Mutating a minibinder against immunity protein 8

The target was immunity protein 8 of a polymorphic toxin system, from an unclassified Microbacterium.

Target sequence: MKLDSGVITAELRYIYSTDIDVDTYRSPTPDDDGQWIRLIVGPKDALGEESLDVLVCTSHWLAREIRDNGPRLVRHTLLMPEFDIHTAEAILRREVEKATGETWEDVAQSLVQTGYWEFDSYRP

Starting binder: MSEEELGEFLKVLAIVKEKLPDADVDEVLDFYEQYRKQRPIFKKEPPAEFIARRFIAFIEYKERLKR

Modelled complex:
């Protein structure tokens, strides 16, 4: 019997963007790029999915954003020396899949530190 | 609602109804309007198929809260 010990692990199902093709994107300026990436996550081996938004960028990109748009509270950001979407996905997968807990709600709550949760502002 | 927004909503609704035939139109509309009020992060809007998938995920989330 495969025991469900009450430990649920998060799984990164895929990453998504309308702005870039996450499978093929090669940054034209690898040291100066920034892209919002939507993570689709859910409990391993179970139904359900939710999304988390993460900014993936380089230090030059962020410095330019701050210069142009002013001070910024930096949250939910993967900062890389050079932009590489596949490296970013691998790092984000490891971070998501470290999240475990007794309920999906507990696991999802911990994932909020990684990215902006899609239903945070919804009121049923 | 603009003509373009209505057209997009109807695409979303059609896709939702394919998977959830009993979906409440007013509930889909409310979700769609809340979705559009979120601060955009992408330069291009997600396709209707993706938005419909988010609604279905939202329904599943609400069902979990009722248990």

All structures and outcomes here came from computed predictions, with no affinity measured.

1. Ile41Leu + Lys44Gln + Phe58Val. In the starting binder, the first lead, loop residue Ile41 rested on target Trp36 and Asp53, Lys44 hydrogen-bonded to target Thr18 and Asp19, and Phe58 in helix 3 lay against target Phe119 and Tyr122. Predicted affinity fell sharply. No reliable binding mode emerged. Valine may have been too small for the aromatic patch, but the mutations could not be separated.

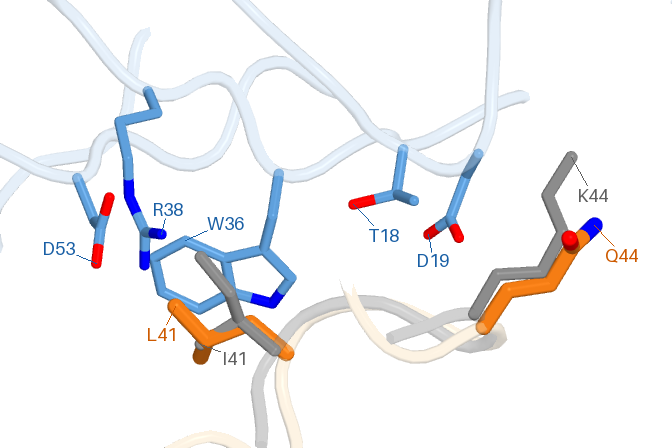
Ile41Leu and Lys44Gln near target Thr18, Asp19, Trp36 and Asp53, with old side chains gray, new ones orange and target residues blue. Dashes in these pictures mark polar contacts in a single prediction; the discussion ignores those that don't recur across predictions.

2. Arg54Val. This helix 3 arginine formed salt bridges with target Glu49 and Glu118. The mutation was predicted to be very damaging. The mutant could not be placed with confidence, probably because a short, neutral side chain left those carboxylates without their partner.

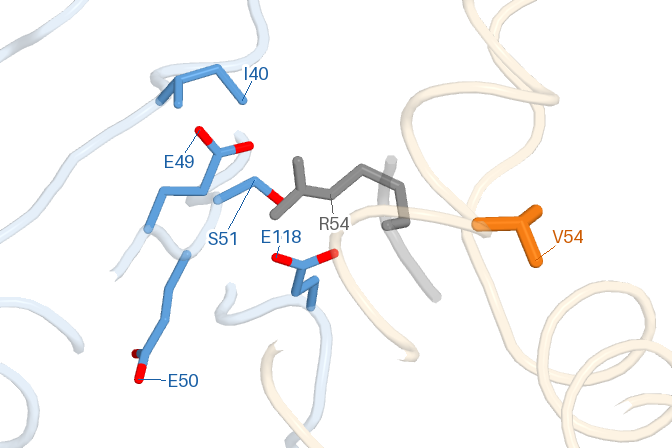
Arg54Val, overlaid on the lead's pose, near target Glu49 and Glu118.

3. Lys37Gly + Pro47Leu + Lys66Gly. Neither lysine, in helices 2 and 3 respectively, held a lasting target contact, and loop residue Pro47 only grazed target Tyr16 and Thr18. A large predicted loss followed, with an uncertain pose. The contacts offered little explanation, though glycines could have loosened the helices.

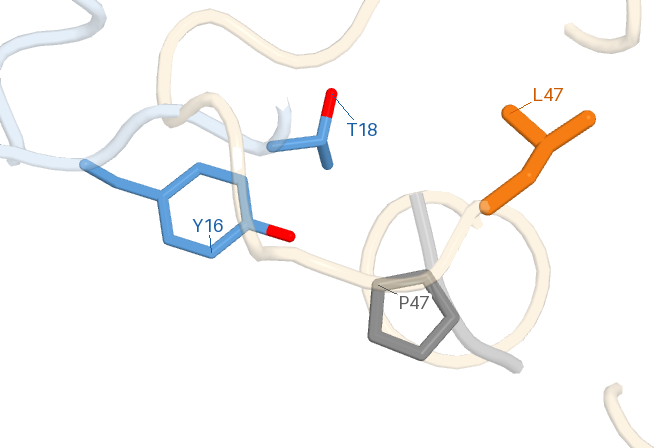
Pro47Leu, overlaid on the lead's pose, near target Tyr16 and Thr18.

4. Lys43Phe. Loop residue Lys43 leaned on target Asp19 and hydrogen-bonded to it through the binder's backbone. The mutant was far inferior by the score and had no dependable pose. Phenylalanine could in principle keep that bond, so its bulk or lack of charge may have suited the acidic neighbour poorly.

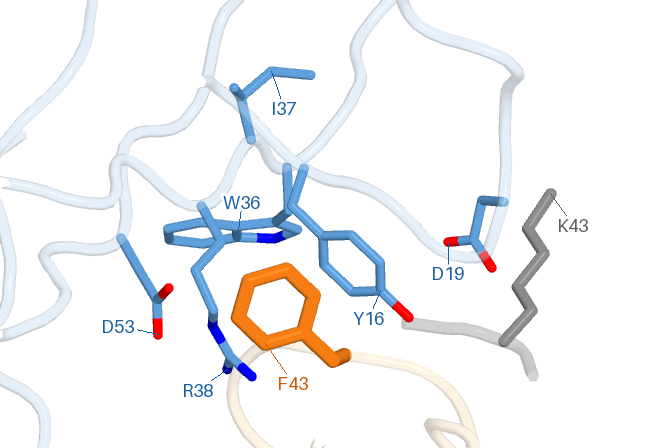
Lys43Phe, overlaid on the lead's pose, near target Asp19 and Trp36.

5. Glu45Met + Phe50Trp + Phe58Leu. Loop residue Glu45 brushed target Thr18. In helix 3, Phe50 sat against target Tyr16, Arg38 and Ile40, and Phe58 against target Phe119 and Tyr122. Predicted affinity fell, and the placement became unreliable. Resizing both phenylalanines may have spoiled their fit, although no single mutation could be blamed.

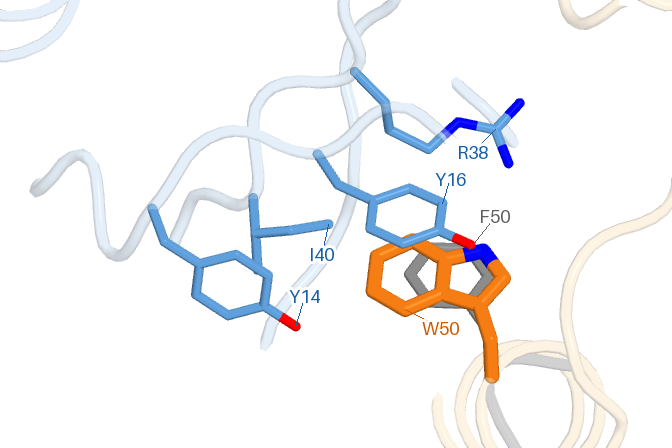
Phe50Trp near target Tyr16, Arg38 and Ile40.

6. Ala57Glu. This small helix 3 residue lay against target Glu49. The result was a predicted loss. No trustworthy contacts were available, but a longer, negative side chain would likely crowd and repel that glutamate.

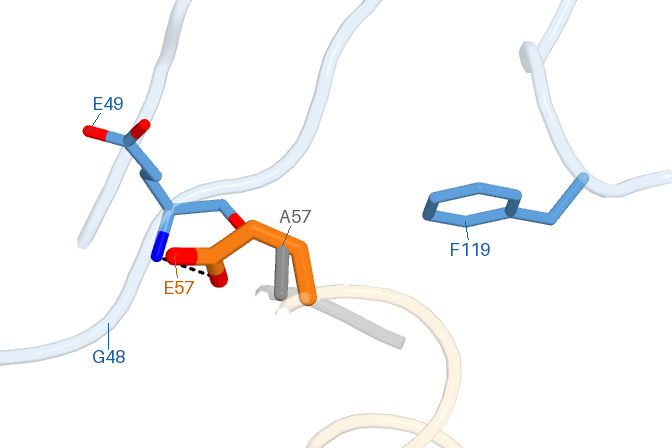
Ala57Glu near target Gly48, Glu49 and Phe119.

7. Phe58Met. The binder's ring met those of target Phe119 and Tyr122. Methionine was predicted to be damaging and left the pose in doubt. With Phe58 changed alone, this suggested that a flexible hydrophobic chain could not replace a flat aromatic face.

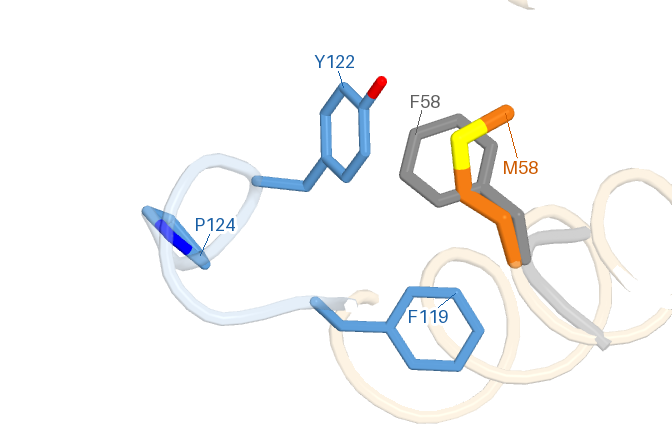
Phe58Met near target Phe119 and Tyr122.

8. Gln38Val + Phe42Met + Arg64Leu. Loop residue Gln38 hydrogen-bonded to the backbone of target Glu118, and Phe42 nestled among target Tyr16 through Asp19, Trp36 and Arg38. Arg64, in helix 3, paired with target Glu50 and Glu105. Predicted affinity dropped steeply, and no convincing complex formed. Losing the amide, the ring or the charge could each have contributed.

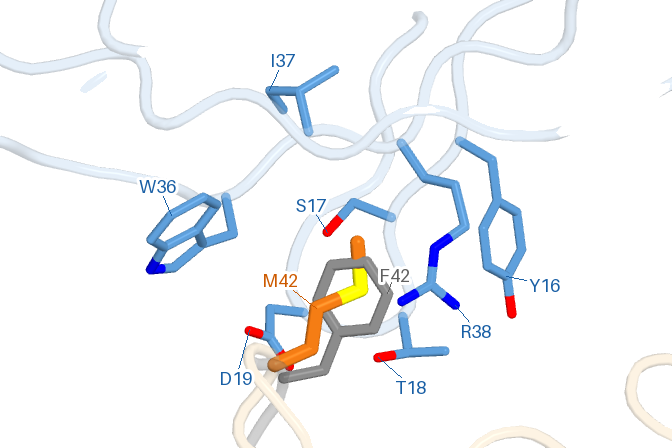
Phe42Met near target Tyr16, Asp19, Trp36 and Arg38.

9. Ile41Leu + Pro46Glu + Phe50Met. Ile41 touched target Trp36 and Asp53, loop residue Pro46 touched target Thr18, and Phe50 covered target Tyr16, Arg38 and Ile40. By the score, the mutant was much inferior. Its pose was unresolved. A looser loop and a missing ring were plausible causes, while Ile41Leu, never tested alone, remained ambiguous.

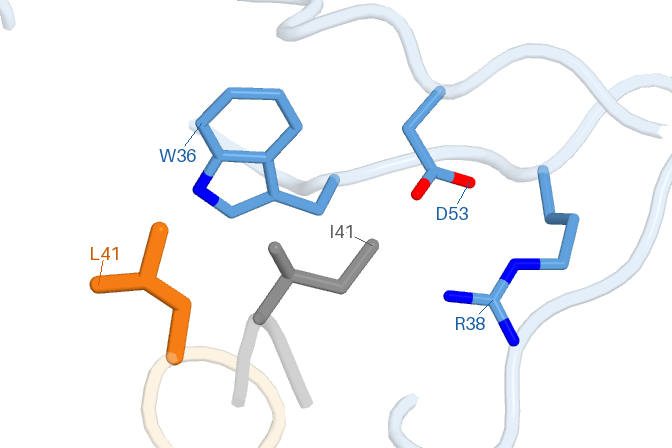
Ile41Leu, overlaid on the lead's pose, near target Trp36, Arg38 and Asp53.

10. Pro46Arg. The loop proline rested on target Thr18. Predicted affinity declined, with no settled binding mode. Proline restricts the backbone, so replacing it may have unsettled the loop that presented binder Phe42 and Lys43.

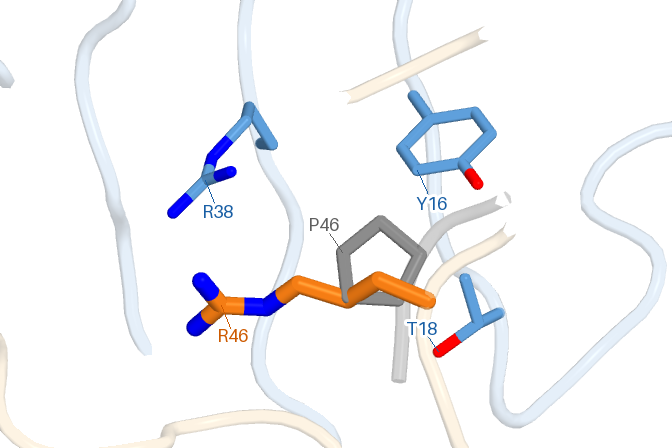
Pro46Arg near target Tyr16, Thr18 and Arg38.

11. Phe58Glu + Tyr61Leu + Arg67His. In helix 3, Phe58 contacted target Phe119 and Tyr122, and Tyr61 contacted target Trp117 and Phe119. The terminal Arg67 had no regular partner. The combination was predicted to be severely damaging. The pose was uncertain, but removing rings and putting a charge against an aromatic surface seemed the likeliest cause.

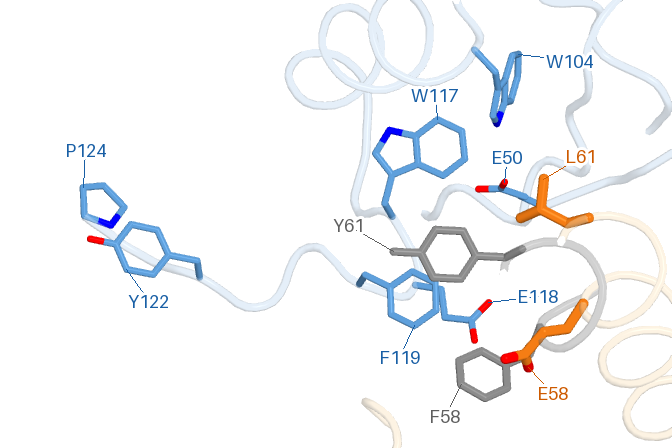
Tyr61Leu and Phe58Glu near target Trp117, Phe119 and Tyr122.

12. Glu60Gln. This helix 3 glutamate only skimmed target Gly48 and Glu49. The mutation brought a large predicted gain and became the current lead. Gln60 made the same light contact. Elsewhere, binder Gln34 gained a hydrogen bond to the backbone of target Arg123, Ala57 met target Phe119, and Leu65 met target Pro124. Removing a negative charge near target Glu49 probably eased repulsion, consistent with the predicted loss from adding one at position 57.

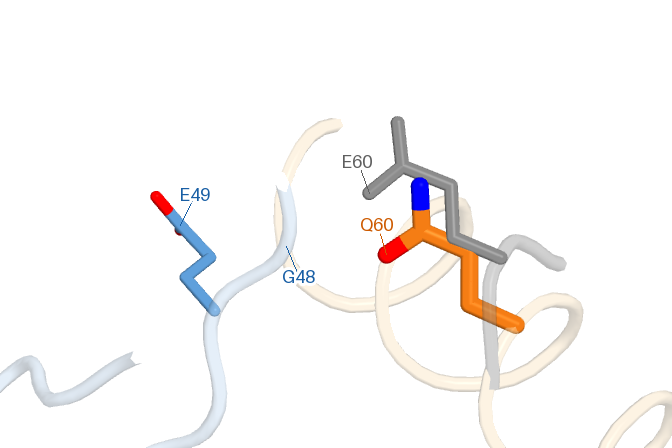
Glu60Gln near target Gly48 and Glu49.

13. Gln34Phe. In the current lead, this helix 2 glutamine lay on target Tyr122 and hydrogen-bonded to the backbone of target Arg123. The mutant was inferior by the score. Phe34 kept the packing but lost the bond. Binder Asp30 and Phe31 gained contacts around target Tyr122, while Gln38, Ala57 and Lys62 lost theirs with target Tyr122, Phe119 and Pro124, respectively. In this background, the exchange apparently did not pay.

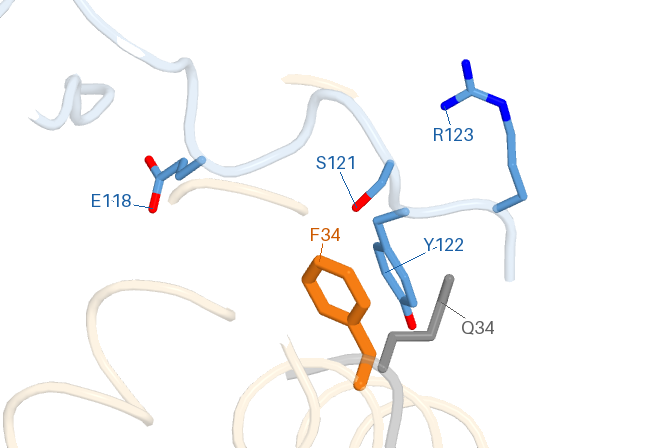
Gln34Phe near target Tyr122 and Arg123.

14. Glu45Gln. The loop glutamate made only glancing contact with target Thr18. Predicted affinity fell substantially. Gln45 touched the same residue just as lightly, so the contacts did not explain the result.

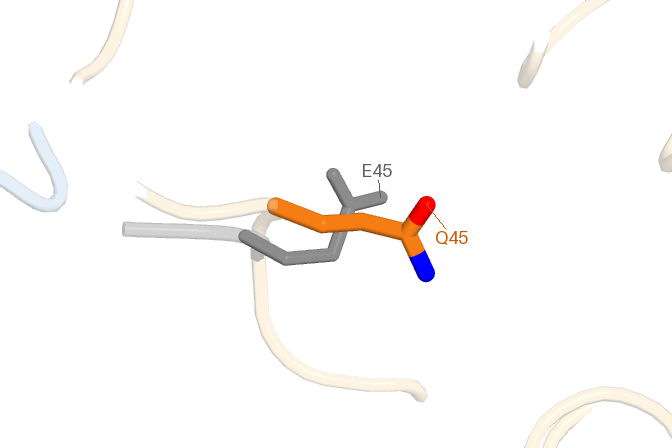
Glu45Gln, with no target residue close enough to draw.

15. Pro47Asp. This loop proline sat at the fringe of target Tyr16. Aspartate was predicted to be advantageous and joined Gln60 in the current lead. It too only grazed target Tyr16, while binder Phe42 and Pro46 lost their packing against target Thr18. The loop may have shifted, but no new contact accounted for the benefit.

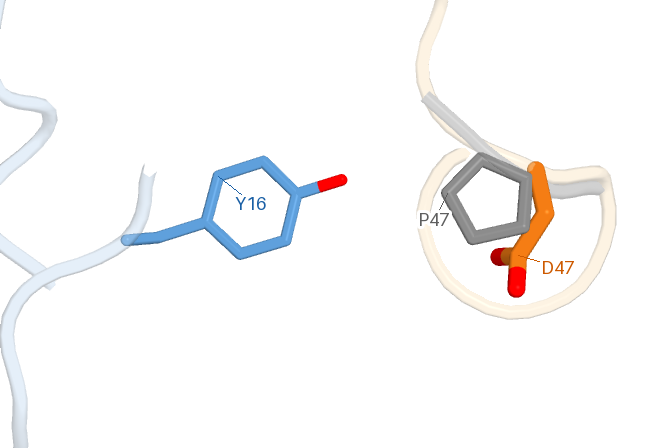
Pro47Asp near target Tyr16.

16. Gln34Phe + Glu45Gln + Ala52Val. Gln34 still contacted target Tyr122 and Arg123, Glu45 brushed target Thr18, and Ala52 in helix 3 had no stable target contact. Predicted affinity rose, and all three mutations entered the current lead.

Phe34 now reached target Phe119 as well as Tyr122, while Gln45 stayed peripheral and Val52 found no steady partner. Binder Tyr35 hydrogen-bonded to target Glu118, the Asp47 backbone bonded to target Tyr16, and Phe42 regained target Thr18. Binder Phe31 and Gln38 stopped packing against target Tyr122, and Lys62 left target Pro124. Gln34Phe and Glu45Gln had each been predicted losses alone, so their effects seemed to depend on Asp47, Val52 or each other. No single mutation could be credited.

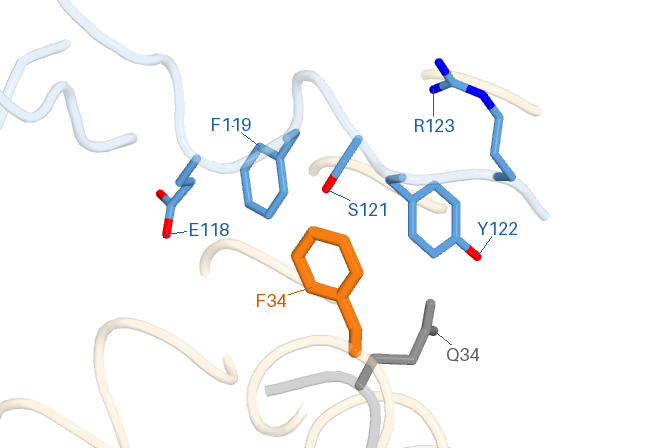
Gln34Phe near target Phe119, Tyr122 and Arg123.

17. Pro46Asn. In the current lead, this loop proline lightly touched target Tyr16 and Thr18. The predicted loss was large. Asn46 held no lasting contact, binder Ile41 left target Trp36 and Asp53, and Phe42 left target Tyr16. Binder Arg39 gained a salt bridge to target Asp53 but approached the like charge of target Arg38. As with Pro46Arg, the proline's role in shaping the loop was the likely explanation.

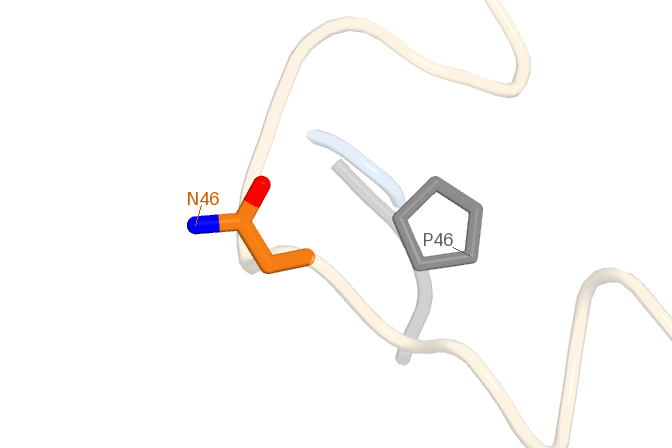
Pro46Asn, with the old binder overlaid on the new pose and no target residue close enough to draw.

Mutant 16 was the best overall, far superior to the start by the score and with a confidently predicted interface. It carried Gln34Phe + Glu45Gln + Pro47Asp + Ala52Val + Glu60Gln.

Final binder: MSEEELGEFLKVLAIVKEKLPDADVDEVLDFYEFYRKQRPIFKKQPDAEFIVRRFIAFIQYKERLKR

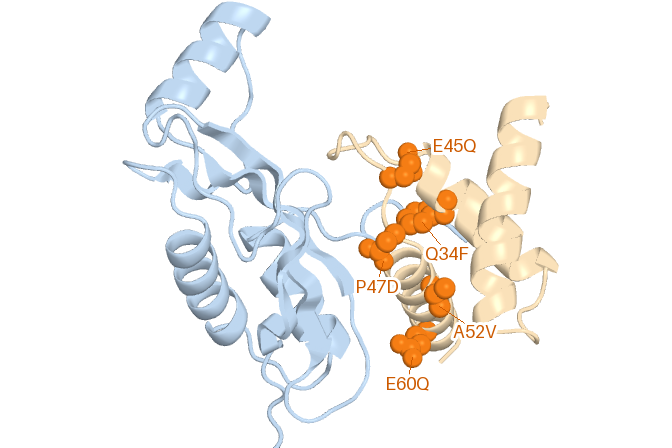
The final complex, with the target pale blue, the binder pale orange and side chains differing from the start as orange spheres.

The predictions favored aromatic side chains on two target surfaces. Binder Phe58 and Tyr61, joined by Phe34 in the final background, covered target Trp117, Phe119 and Tyr122. Binder Phe42 and Phe50, with Ile41 alongside, covered the strands bearing target Tyr16, Trp36, Arg38 and Ile40. Of the rings present at the start, only Phe58 was tested alone, and every mutant replacing it scored lower.

Around the target's acidic residues, the predictions favored positive or neutral partners. Binder Arg53 and Arg54 paired with target Glu49, Arg54 also with target Glu118, and Arg64 with target Glu50 and Glu105. Small Ala57 and neutral Gln60 suited this region, whereas glutamate at either position was best avoided.

In the loop, the predictions favored keeping Lys43 beside target Asp19, proline at 46 and aspartate at 47. They argued against stripping rings or arginines from the interface, and against assuming that lightly contacting positions were free to change.